# Fitting a helical minibinder to a Frankia head decoration protein

How do you grip a surface where greasy side chains lie among acidic groups and exposed backbone? Covering hydrocarbon releases ordered water, but covering a polar group costs energy unless it gets a new partner. That is the problem posed by this site on a head decoration protein from an unclassified Frankia, and we approach it with a 73-residue minibinder. All structures and binding outcomes here are computed, and none has been measured.

Target sequence, possibly one domain of the protein: MRDAMTIYRVPEGPLNLNPNSQTFSKPEDHSWLRSADGTQYPISITLDYSLFGSTPFPGLIVRSGTVLGKVTASGKYGPYKSDASDGTQLPVGFLLATIDLTNGGLVTAGADSPAALLWRGAIVAAKVPQGTGSSATTPGALDSVATTFPTDLTAVSAVEAAVIQFLSHFKVL

Starting binder: SELQEEIKRLLRELVRALKNGQPPDPEKMARLKETIEAFGNKYPDNAAGRFISRLSLRLYQSIVALWEAQASQ

Predicted complex (target, then binder):
Amino acid sequence: MRDAMTIYRVPEGPLNLNPNSQTFSKPEDHSWLRSADGTQYPISITLDYSLFGSTPFPGLIVRSGTVLGKVTASGKYGPYKSDASDGTQLPVGFLLATIDLTNGGLVTAGADSPAALLWRGAIVAAKVPQGTGSSATTPGALDSVATTFPTDLTAVSAVEAAVIQFLSHFKVL
Amino acid sequence: SELQEEIKRLLRELVRALKNGQPPDPEKMARLKETIEAFGNKYPDNAAGRFISRLSLRLYQSIVALWEAQASQ
Repeated sequence: MRDAMTIYRVPEGPLNLNPNSQTFSKPEDHSWLRSADGTQYPISITLDYSLFGSTPFPGLIVRSGTVLGKVTASGKYGPYKSDASDGTQLPVGFLLATIDLTNGGLVTAGADSPAALLWRGAIVAAKVPQGTGSSATTPGALDSVATTFPTDLTAVSAVEAAVIQFLSHFKVL
Repeated sequence: SELQEEIKRLLRELVRALKNGQPPDPEKMARLKETIEAFGNKYPDNAAGRFISRLSLRLYQSIVALWEAQASQ
């Protein structure tokens, strides 16, 4: 009954801007969340479509639970890339709801999208998107880790701040 | 948790020492490494726990490398 009260036919999400889609998505798989903590007050963000390649994100579908980083210069968000230097090498949280950057195929090259950032909560490690194979650099994957270390104090301070933010905002259960 | 607070305290102290051009305390460096390892072992199923452990170890290695570069000048 509640879904019949909305103006769009996709599962409820904070920023679904494709109300005319005839494709009914399956319900969001939030098994990667241990609790509802953090889901009531996500931060509104903009995803930079150009940071999401079609190889790591087939169909330009960005699944919920993807680890996100913030691009310092633009303030937009991309997938966490452990070897990046644009700011996305510093994780800030998780994508709350799955986003189709092609808007149901209407923009095949993709376009920037509003989205919701989960910046606090308790996360099940095994249930968020994982990297493929043994790659330590898979974008947006929890298991992506850098093979290089920060080489200057500014970079060290940025990593320190990211660690402290995660220690402060995400429950370790 | 107590491990989370210890990691935060040690990282702040060691990075502050680097920013002030001072040697990081070897006992605090050893304690940080031990605490990061204990944290990762205690919370293997938690994404934030695994992620924090990996980021903290990366930061530990950066502190070592930067101090060694400073000390060799």

The binder initially lays helix 1 against target Ile164 and Leu167, while helix 3 runs from target Leu142 past Pro91 to Pro150. Each design is built from the best design so far and compared with it.

## F51M+L55N+Q61E

If these three swaps go into helix 3, is the complex more or less stable?

Prediction: more stable.

Binder Met51 keeps the old phenylalanine's contacts with target Tyr80, Pro91 and Leu142, trading Phe166 for Val67. Binder Asn55 gives up leucine's packing for a hydrogen bond to target Tyr80, and Glu61 still touches target Phe149. Flexibility and a polar partner may suit this patch, though we cannot divide the credit. All three swaps carry forward.

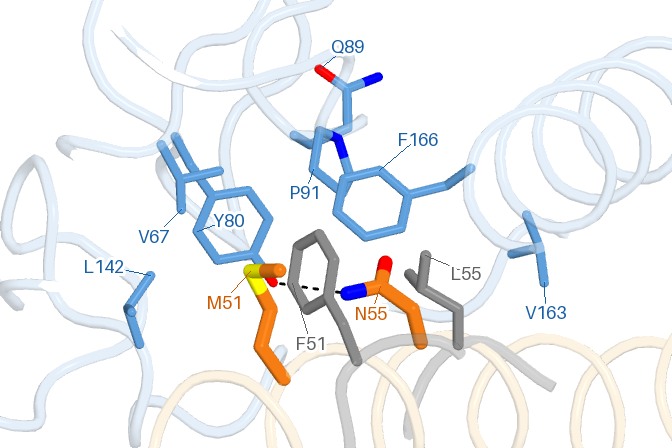
F51M+L55N near target Val67, Tyr80 and Pro91, with old side chains gray, new ones orange and target residues blue. These views use one predicted model apiece and draw its polar contacts as dashes; the discussion ignores those that don't recur across predictions.

## R50K+M51K+L66F

Imagine these three changes to helix 3. How does affinity compare?

Prediction: much lower, with no reliable bound arrangement.

Before the swaps, binder Arg50 pairs with target Asp143, Leu66 touches target Asp152, and Met51 lies among largely hydrophobic residues. Burying lysine's charge there is a plausible problem, but we have no new contacts to inspect. We drop all three.

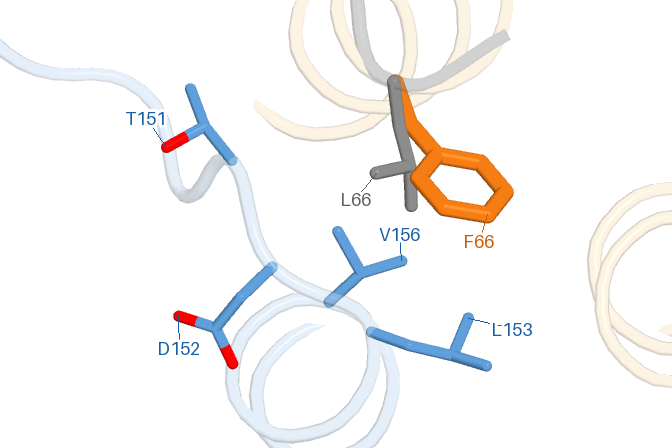
L66F, laid onto the earlier design's pose, beside target Thr151, Asp152, Leu153 and Val156.

## S62A

Claim: S62A, in helix 3, makes a better binder. Agree or disagree?

Prediction: disagree, it binds worse.

Binder Ser62 rests against target Pro150 and hydrogen-bonds to its backbone. Alanine lacks the hydroxyl and only grazes target Pro150 and Val156. The lost bond probably matters, so serine stays.

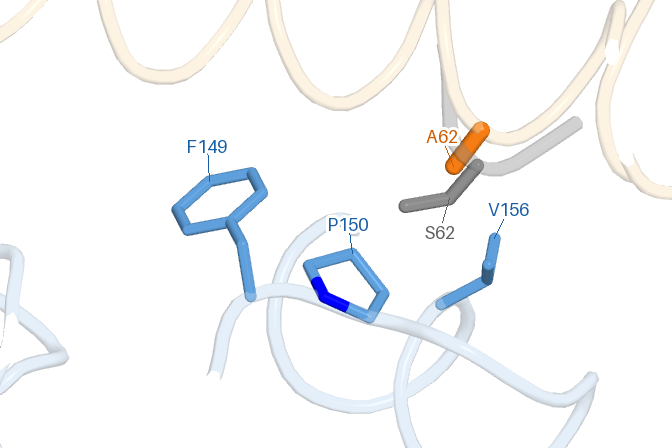
S62A beside target Phe149, Pro150 and Val156.

## A47P

With proline at the start of helix 3, does the complex gain or lose stability?

Prediction: it loses stability.

Binder Ala47 and Pro47 both touch target Gln130 and Leu142, so the contacts do not explain this. Proline's ring may constrain the backbone unfavorably. We leave it out.

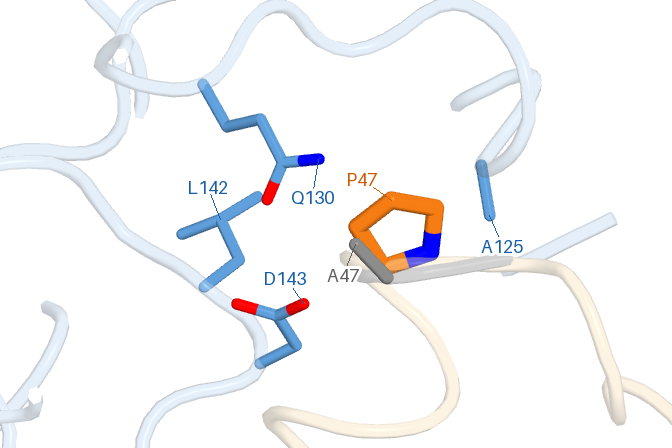
A47P near target Gln130 and Leu142.

## R12E

Suppose only this charge in helix 1 is reversed. What happens to affinity?

Prediction: it falls sharply.

Binder residue 12 touches target Ile164 either way. Elsewhere, binder Lys8 loses target Leu167 while Asn55 gains target Val163. Repulsion between the new carboxylate and nearby target Glu160 is a reasonable inference. The swap is dropped.

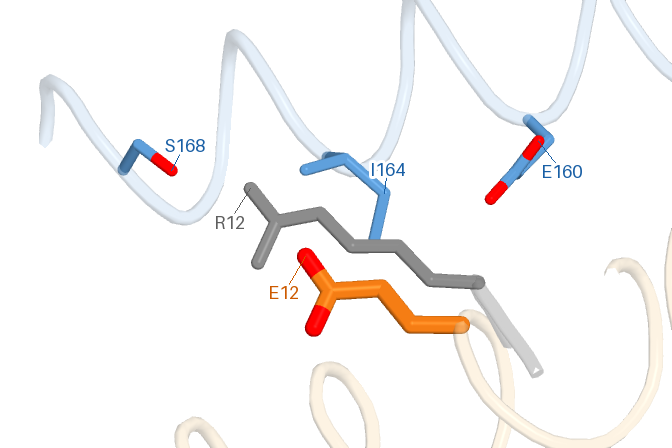
R12E near target Glu160, Ile164 and Ser168.

## S62T

Claim: threonine at binder position 62 improves binding. Do you agree?

Prediction: disagree, it binds far worse.

Threonine touches target Pro150 and Val156 but loses serine's backbone hydrogen bond, and binder Leu66 leaves target Asp152. Having a hydroxyl is apparently not enough, perhaps because the extra methyl prevents it from lining up. We keep serine.

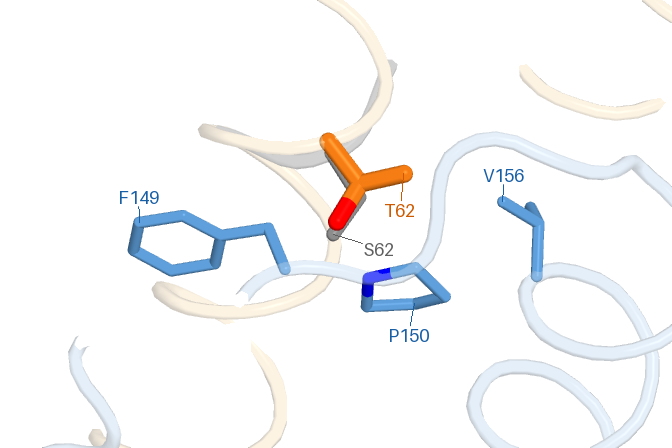
S62T beside target Phe149, Pro150 and Val156.

## K8L+Y43W+R58D

Do these swaps, in helix 1, a loop and helix 3, stabilize or destabilize the complex?

Prediction: they greatly destabilize it.

Binder Leu8 and Trp43 retain their packing but lose hydrogen bonds, to target Ser168 and the Val172 backbone respectively. Binder Asp58 keeps target Phe149 but loses arginine's reach to Ala146 and its bond to the Ser82 backbone. Helix 1 also sheds other contacts. Any of these losses could contribute, and no swap is kept.

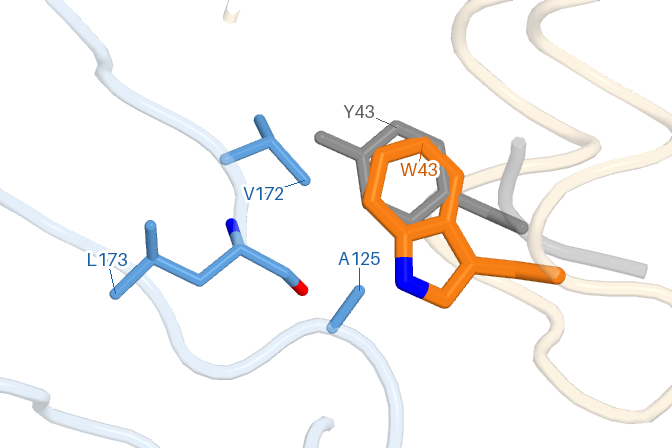
Y43W beside target Ala125, Val172 and Leu173.

## N46V+E61I+S62A

Picture these three polar side chains turned nonpolar. Is affinity higher or lower?

Prediction: far lower, and no convincing pose emerges.

Binder Asn46, in a loop, normally hydrogen-bonds to the backbone of target Ala125, as Ser62 does to target Pro150. Neither replacement can do that, and Glu61's contact with target Phe149 is left uncertain. S62A already hurts alone, so the other swaps probably add to the damage. We discard the set.

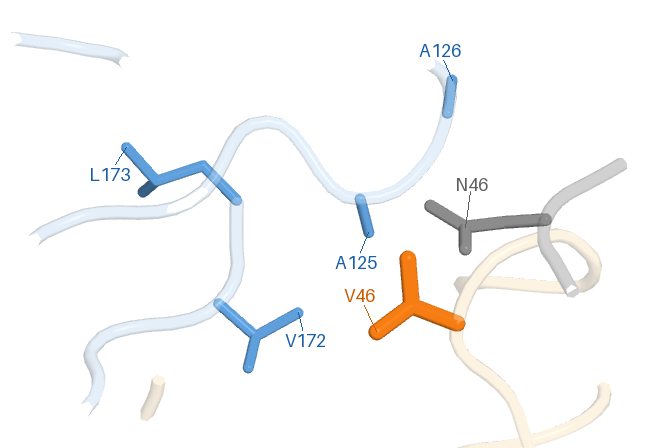
N46V, laid onto the earlier design's pose, near target Ala125, Ala126 and Val172.

## R50Q

Claim: R50Q, in helix 3, strengthens binding. True or false?

Prediction: false, it weakens binding.

Binder Arg50 forms a salt bridge with target Asp143, whereas neutral, shorter glutamine finds no lasting partner. Binder Ala48 also loses target Ala125. Charge and reach both seem useful here, so arginine remains.

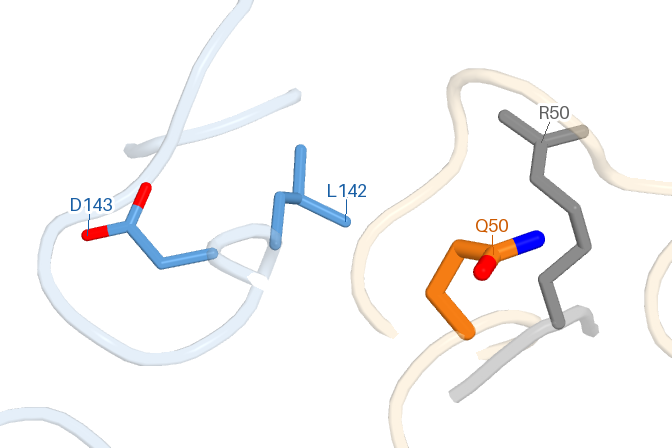
R50Q near target Leu142 and Asp143.

## A47M

If methionine goes in at the start of helix 3, is the complex more or less stable?

Prediction: more stable.

Binder Met47 keeps alanine's contacts with target Gln130 and Leu142, extends to Val67 and Tyr80, and bonds to Gln130 through its own backbone. Binder Met51 gains target Phe94. A long, flexible side chain appears to fill space that alanine and proline cannot. A47M joins the best design so far.

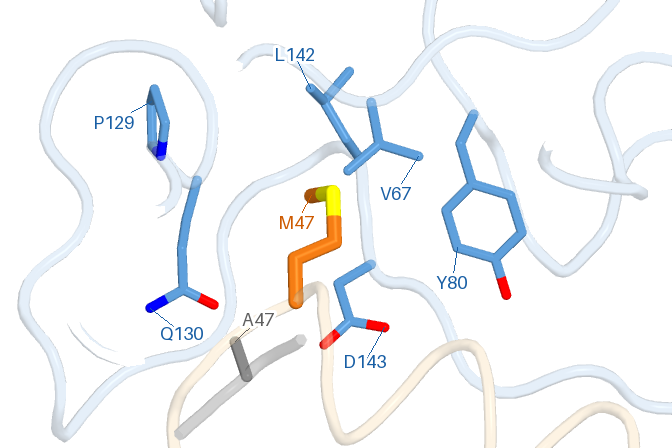
A47M among target Val67, Tyr80, Gln130 and Leu142.

## Q4V+K19Q+R50Q

Imagine these swaps at both ends of helix 1 and in helix 3. How does affinity compare?

Prediction: much lower, without a dependable pose.

Binder Gln4 had bonded to the backbone of target Phe170 and Val172, which valine's side chain cannot do. Binder Lys19 had bonded to target Ser157, and Arg50 had paired with target Asp143. Disturbing these anchors together may be too costly. None of the swaps carries forward.

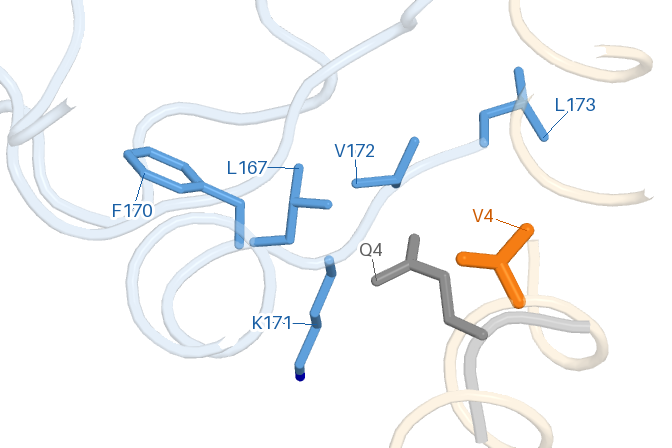
Q4V near target Leu167, Phe170 and Val172.

## S62L

Claim: leucine at binder position 62 makes a better binder. Agree or disagree?

Prediction: disagree, it binds far worse.

Leucine trades serine's packing and hydrogen bond at target Pro150 for contact with Val159, while binder Leu66 gains target Leu153. Alanine, threonine and leucine all lose that bond, and the larger two fare worst, suggesting a cramped polar niche. Serine stays.

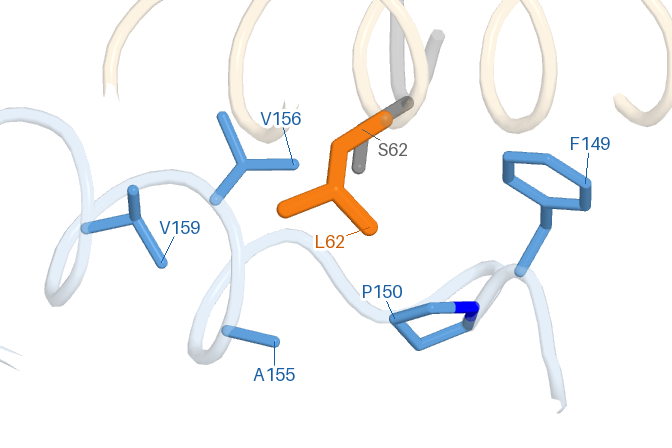
S62L near target Pro150, Val156 and Val159.

## Q4L+N55D+L59T

With these swaps in helices 1 and 3, does stability rise or fall?

Prediction: it falls steeply.

Binder Leu4 preserves glutamine's packing but not its bonds to the target backbone. Binder Thr59 only brushes target Val156, Val159 and Glu160, where leucine packed and also reached Val163. Binder Asp55 bonds to target Tyr80, which Asn55 by now only grazes, but that gain apparently cannot offset the losses. We drop all three.

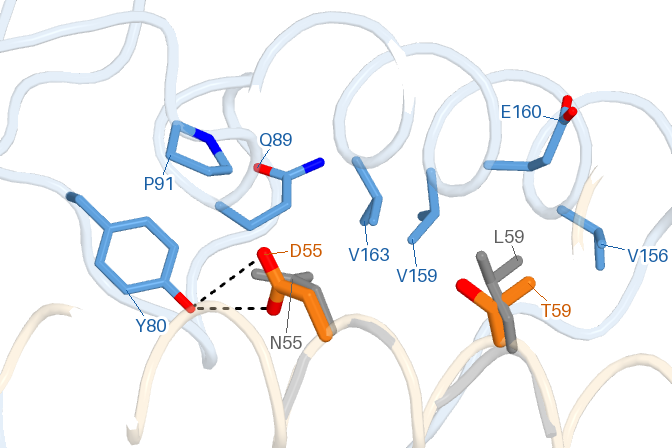
N55D+L59T near target Tyr80, Pro91, Val156 and Val159.

## Q4A+V15H+K19Y

Suppose helix 1 takes these three swaps. Is affinity higher or lower?

Prediction: much lower.

Binder His15 gains hydrogen bonds to target Ser157 and Glu160 but loses valine's contact with Val156. Binder Tyr19 keeps target Leu153 without lysine's bond to Ser157, and Ala4 loses glutamine's backbone bonds, scarcely reaching target Leu167. Every design replacing Gln4 fares badly, though none changes it alone. The set is discarded.

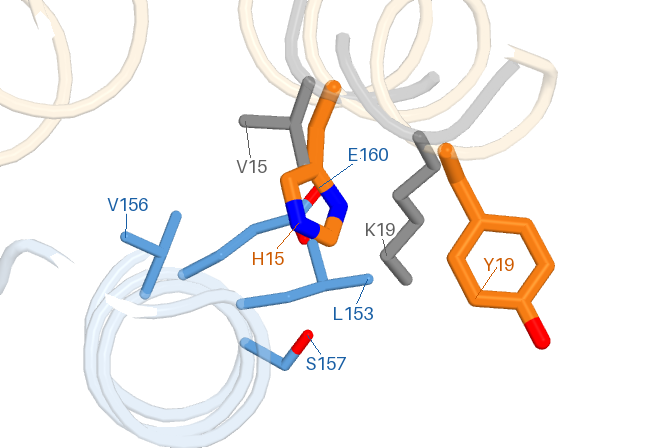
V15H+K19Y beside target Leu153, Val156, Ser157 and Glu160.

## R12M+M47P+S62A

Claim: these swaps in helices 1 and 3 improve binding. Do you agree?

Prediction: disagree, binding is far worse.

Binder Met12 touches target Ile164 as arginine did. Binder Pro47 gains target Ala126 and Asp143 but loses Val67, Tyr80 and the bond to Gln130, while Ala62 again lacks the bond to target Pro150. Those two residues each hurt alone, so we learn little about Met12. Nothing is kept.

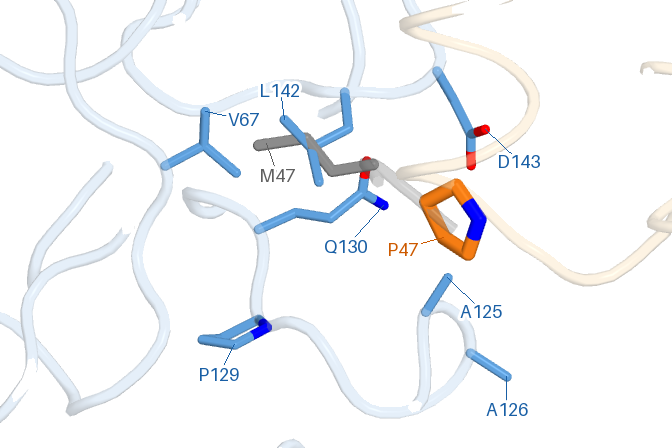
M47P near target Val67, Ala126, Gln130 and Leu142.

## L66Y

If tyrosine goes in late in helix 3, is the complex more or less stable?

Prediction: less stable.

Binder Tyr66 adds target Thr151 and Leu153 to leucine's contact with Asp152. However, binder Leu18 loses target Leu153, and Met47 loses target Val67 and its bond to Gln130. The bulky ring may disturb the fit elsewhere, so leucine remains.

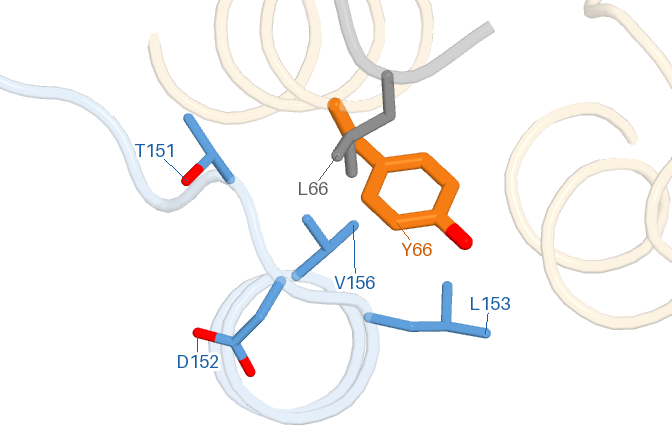
L66Y beside target Thr151, Asp152 and Leu153.

## S56A

Imagine removing just this hydroxyl from helix 3. How does affinity compare?

Prediction: it is higher.

Binder Ser56 and Ala56 both merely skim target Val163. Binder Ile52 even loses target Val172, and Arg54 loses a bond to the backbone of target Ser144. The contacts offer no explanation, though alanine's preference for helices may help. S56A carries forward.

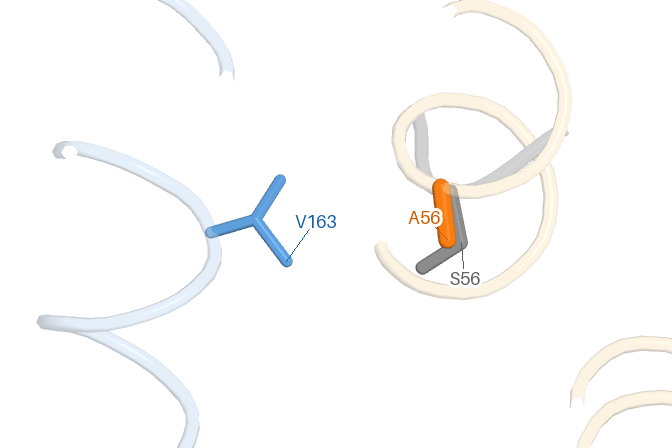
S56A near target Val163.

## K8F+R12M+E61Y

Claim: these swaps in helices 1 and 3 make a better binder. Agree or disagree?

Prediction: agree, it binds better.

The pose shifts. Binder Phe8 gives up lysine's hydrogen bond to target Ser168 but packs against Val163, Ile164, Leu167 and Ser168. Binder residue 12 moves from target Ile164 to Glu160 and Val163, and residue 61 from target Phe149 to Ala146. Binder Leu11 gains target Val163 and Leu167, while some other helix 1 contacts lapse. Better coverage of the target's hydrophobic helix is a plausible reason, though no swap is isolated. All three are kept.

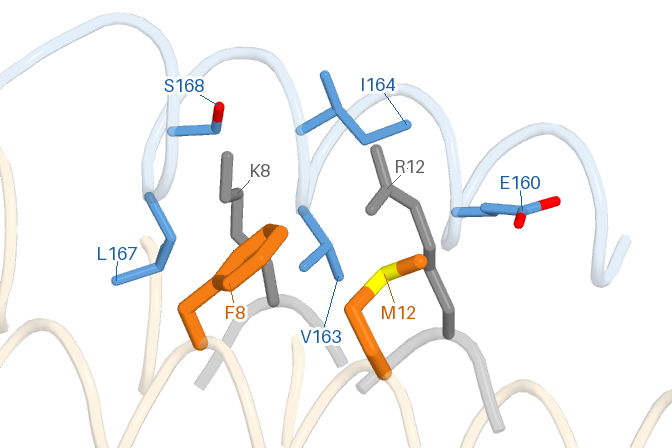
K8F+R12M against target Glu160, Val163, Ile164 and Leu167.

## What does this target want from a binder?

The best design overall carries K8F+R12M+A47M+F51M+L55N+S56A+Q61Y and is predicted to bind far better than the start, with a confidently modelled interface.

Final binder: SELQEEIFRLLMELVRALKNGQPPDPEKMARLKETIEAFGNKYPDNMAGRMISRNALRLYYSIVALWEAQASQ

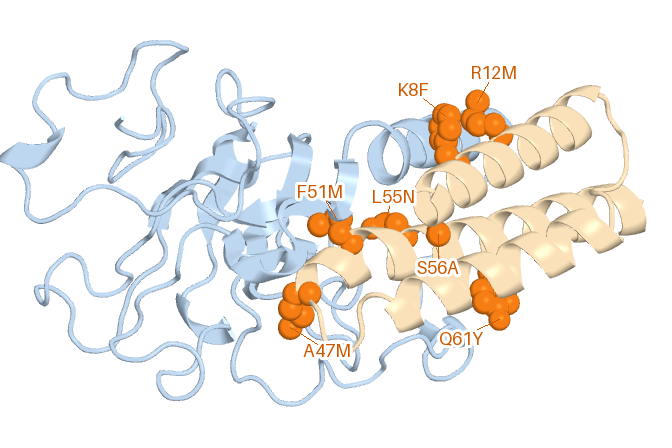
The final complex, with the target pale blue, the binder pale orange and side chains that differ from the start as orange spheres.

The predictions favor flexible hydrophobic side chains early in helix 3: binder Met47 reaches target Val67 and Tyr80, and Met51 lies against target Pro91, Phe94 and Phe166. Binder Phe8, Leu11, Met12 and Leu59 cover the hydrophobic face around target Val163, with helix-friendly Ala56 nearby.

They also favor polar partners for exposed target backbone, supplied by binder Gln4, Tyr43, Asn46 and Asn55. Binder position 50 prefers long, charged arginine to glutamine, and position 62 prefers small, polar serine. Both preferences come from before the pose shift, however. In the final model, Arg50 bonds to the backbone of target Ala136 and Ser62 rests on target Leu153, while binder Lys19 and Arg58 form salt bridges with target Glu160 and Asp152.

The predictions argue against glutamate at binder position 12, proline at 47, bulk at 62 and tyrosine at 66. More tentatively, they discourage lysine at 51 and replacing Gln4. Extra contact at one position seems to help only when the rest of the interface can accommodate it.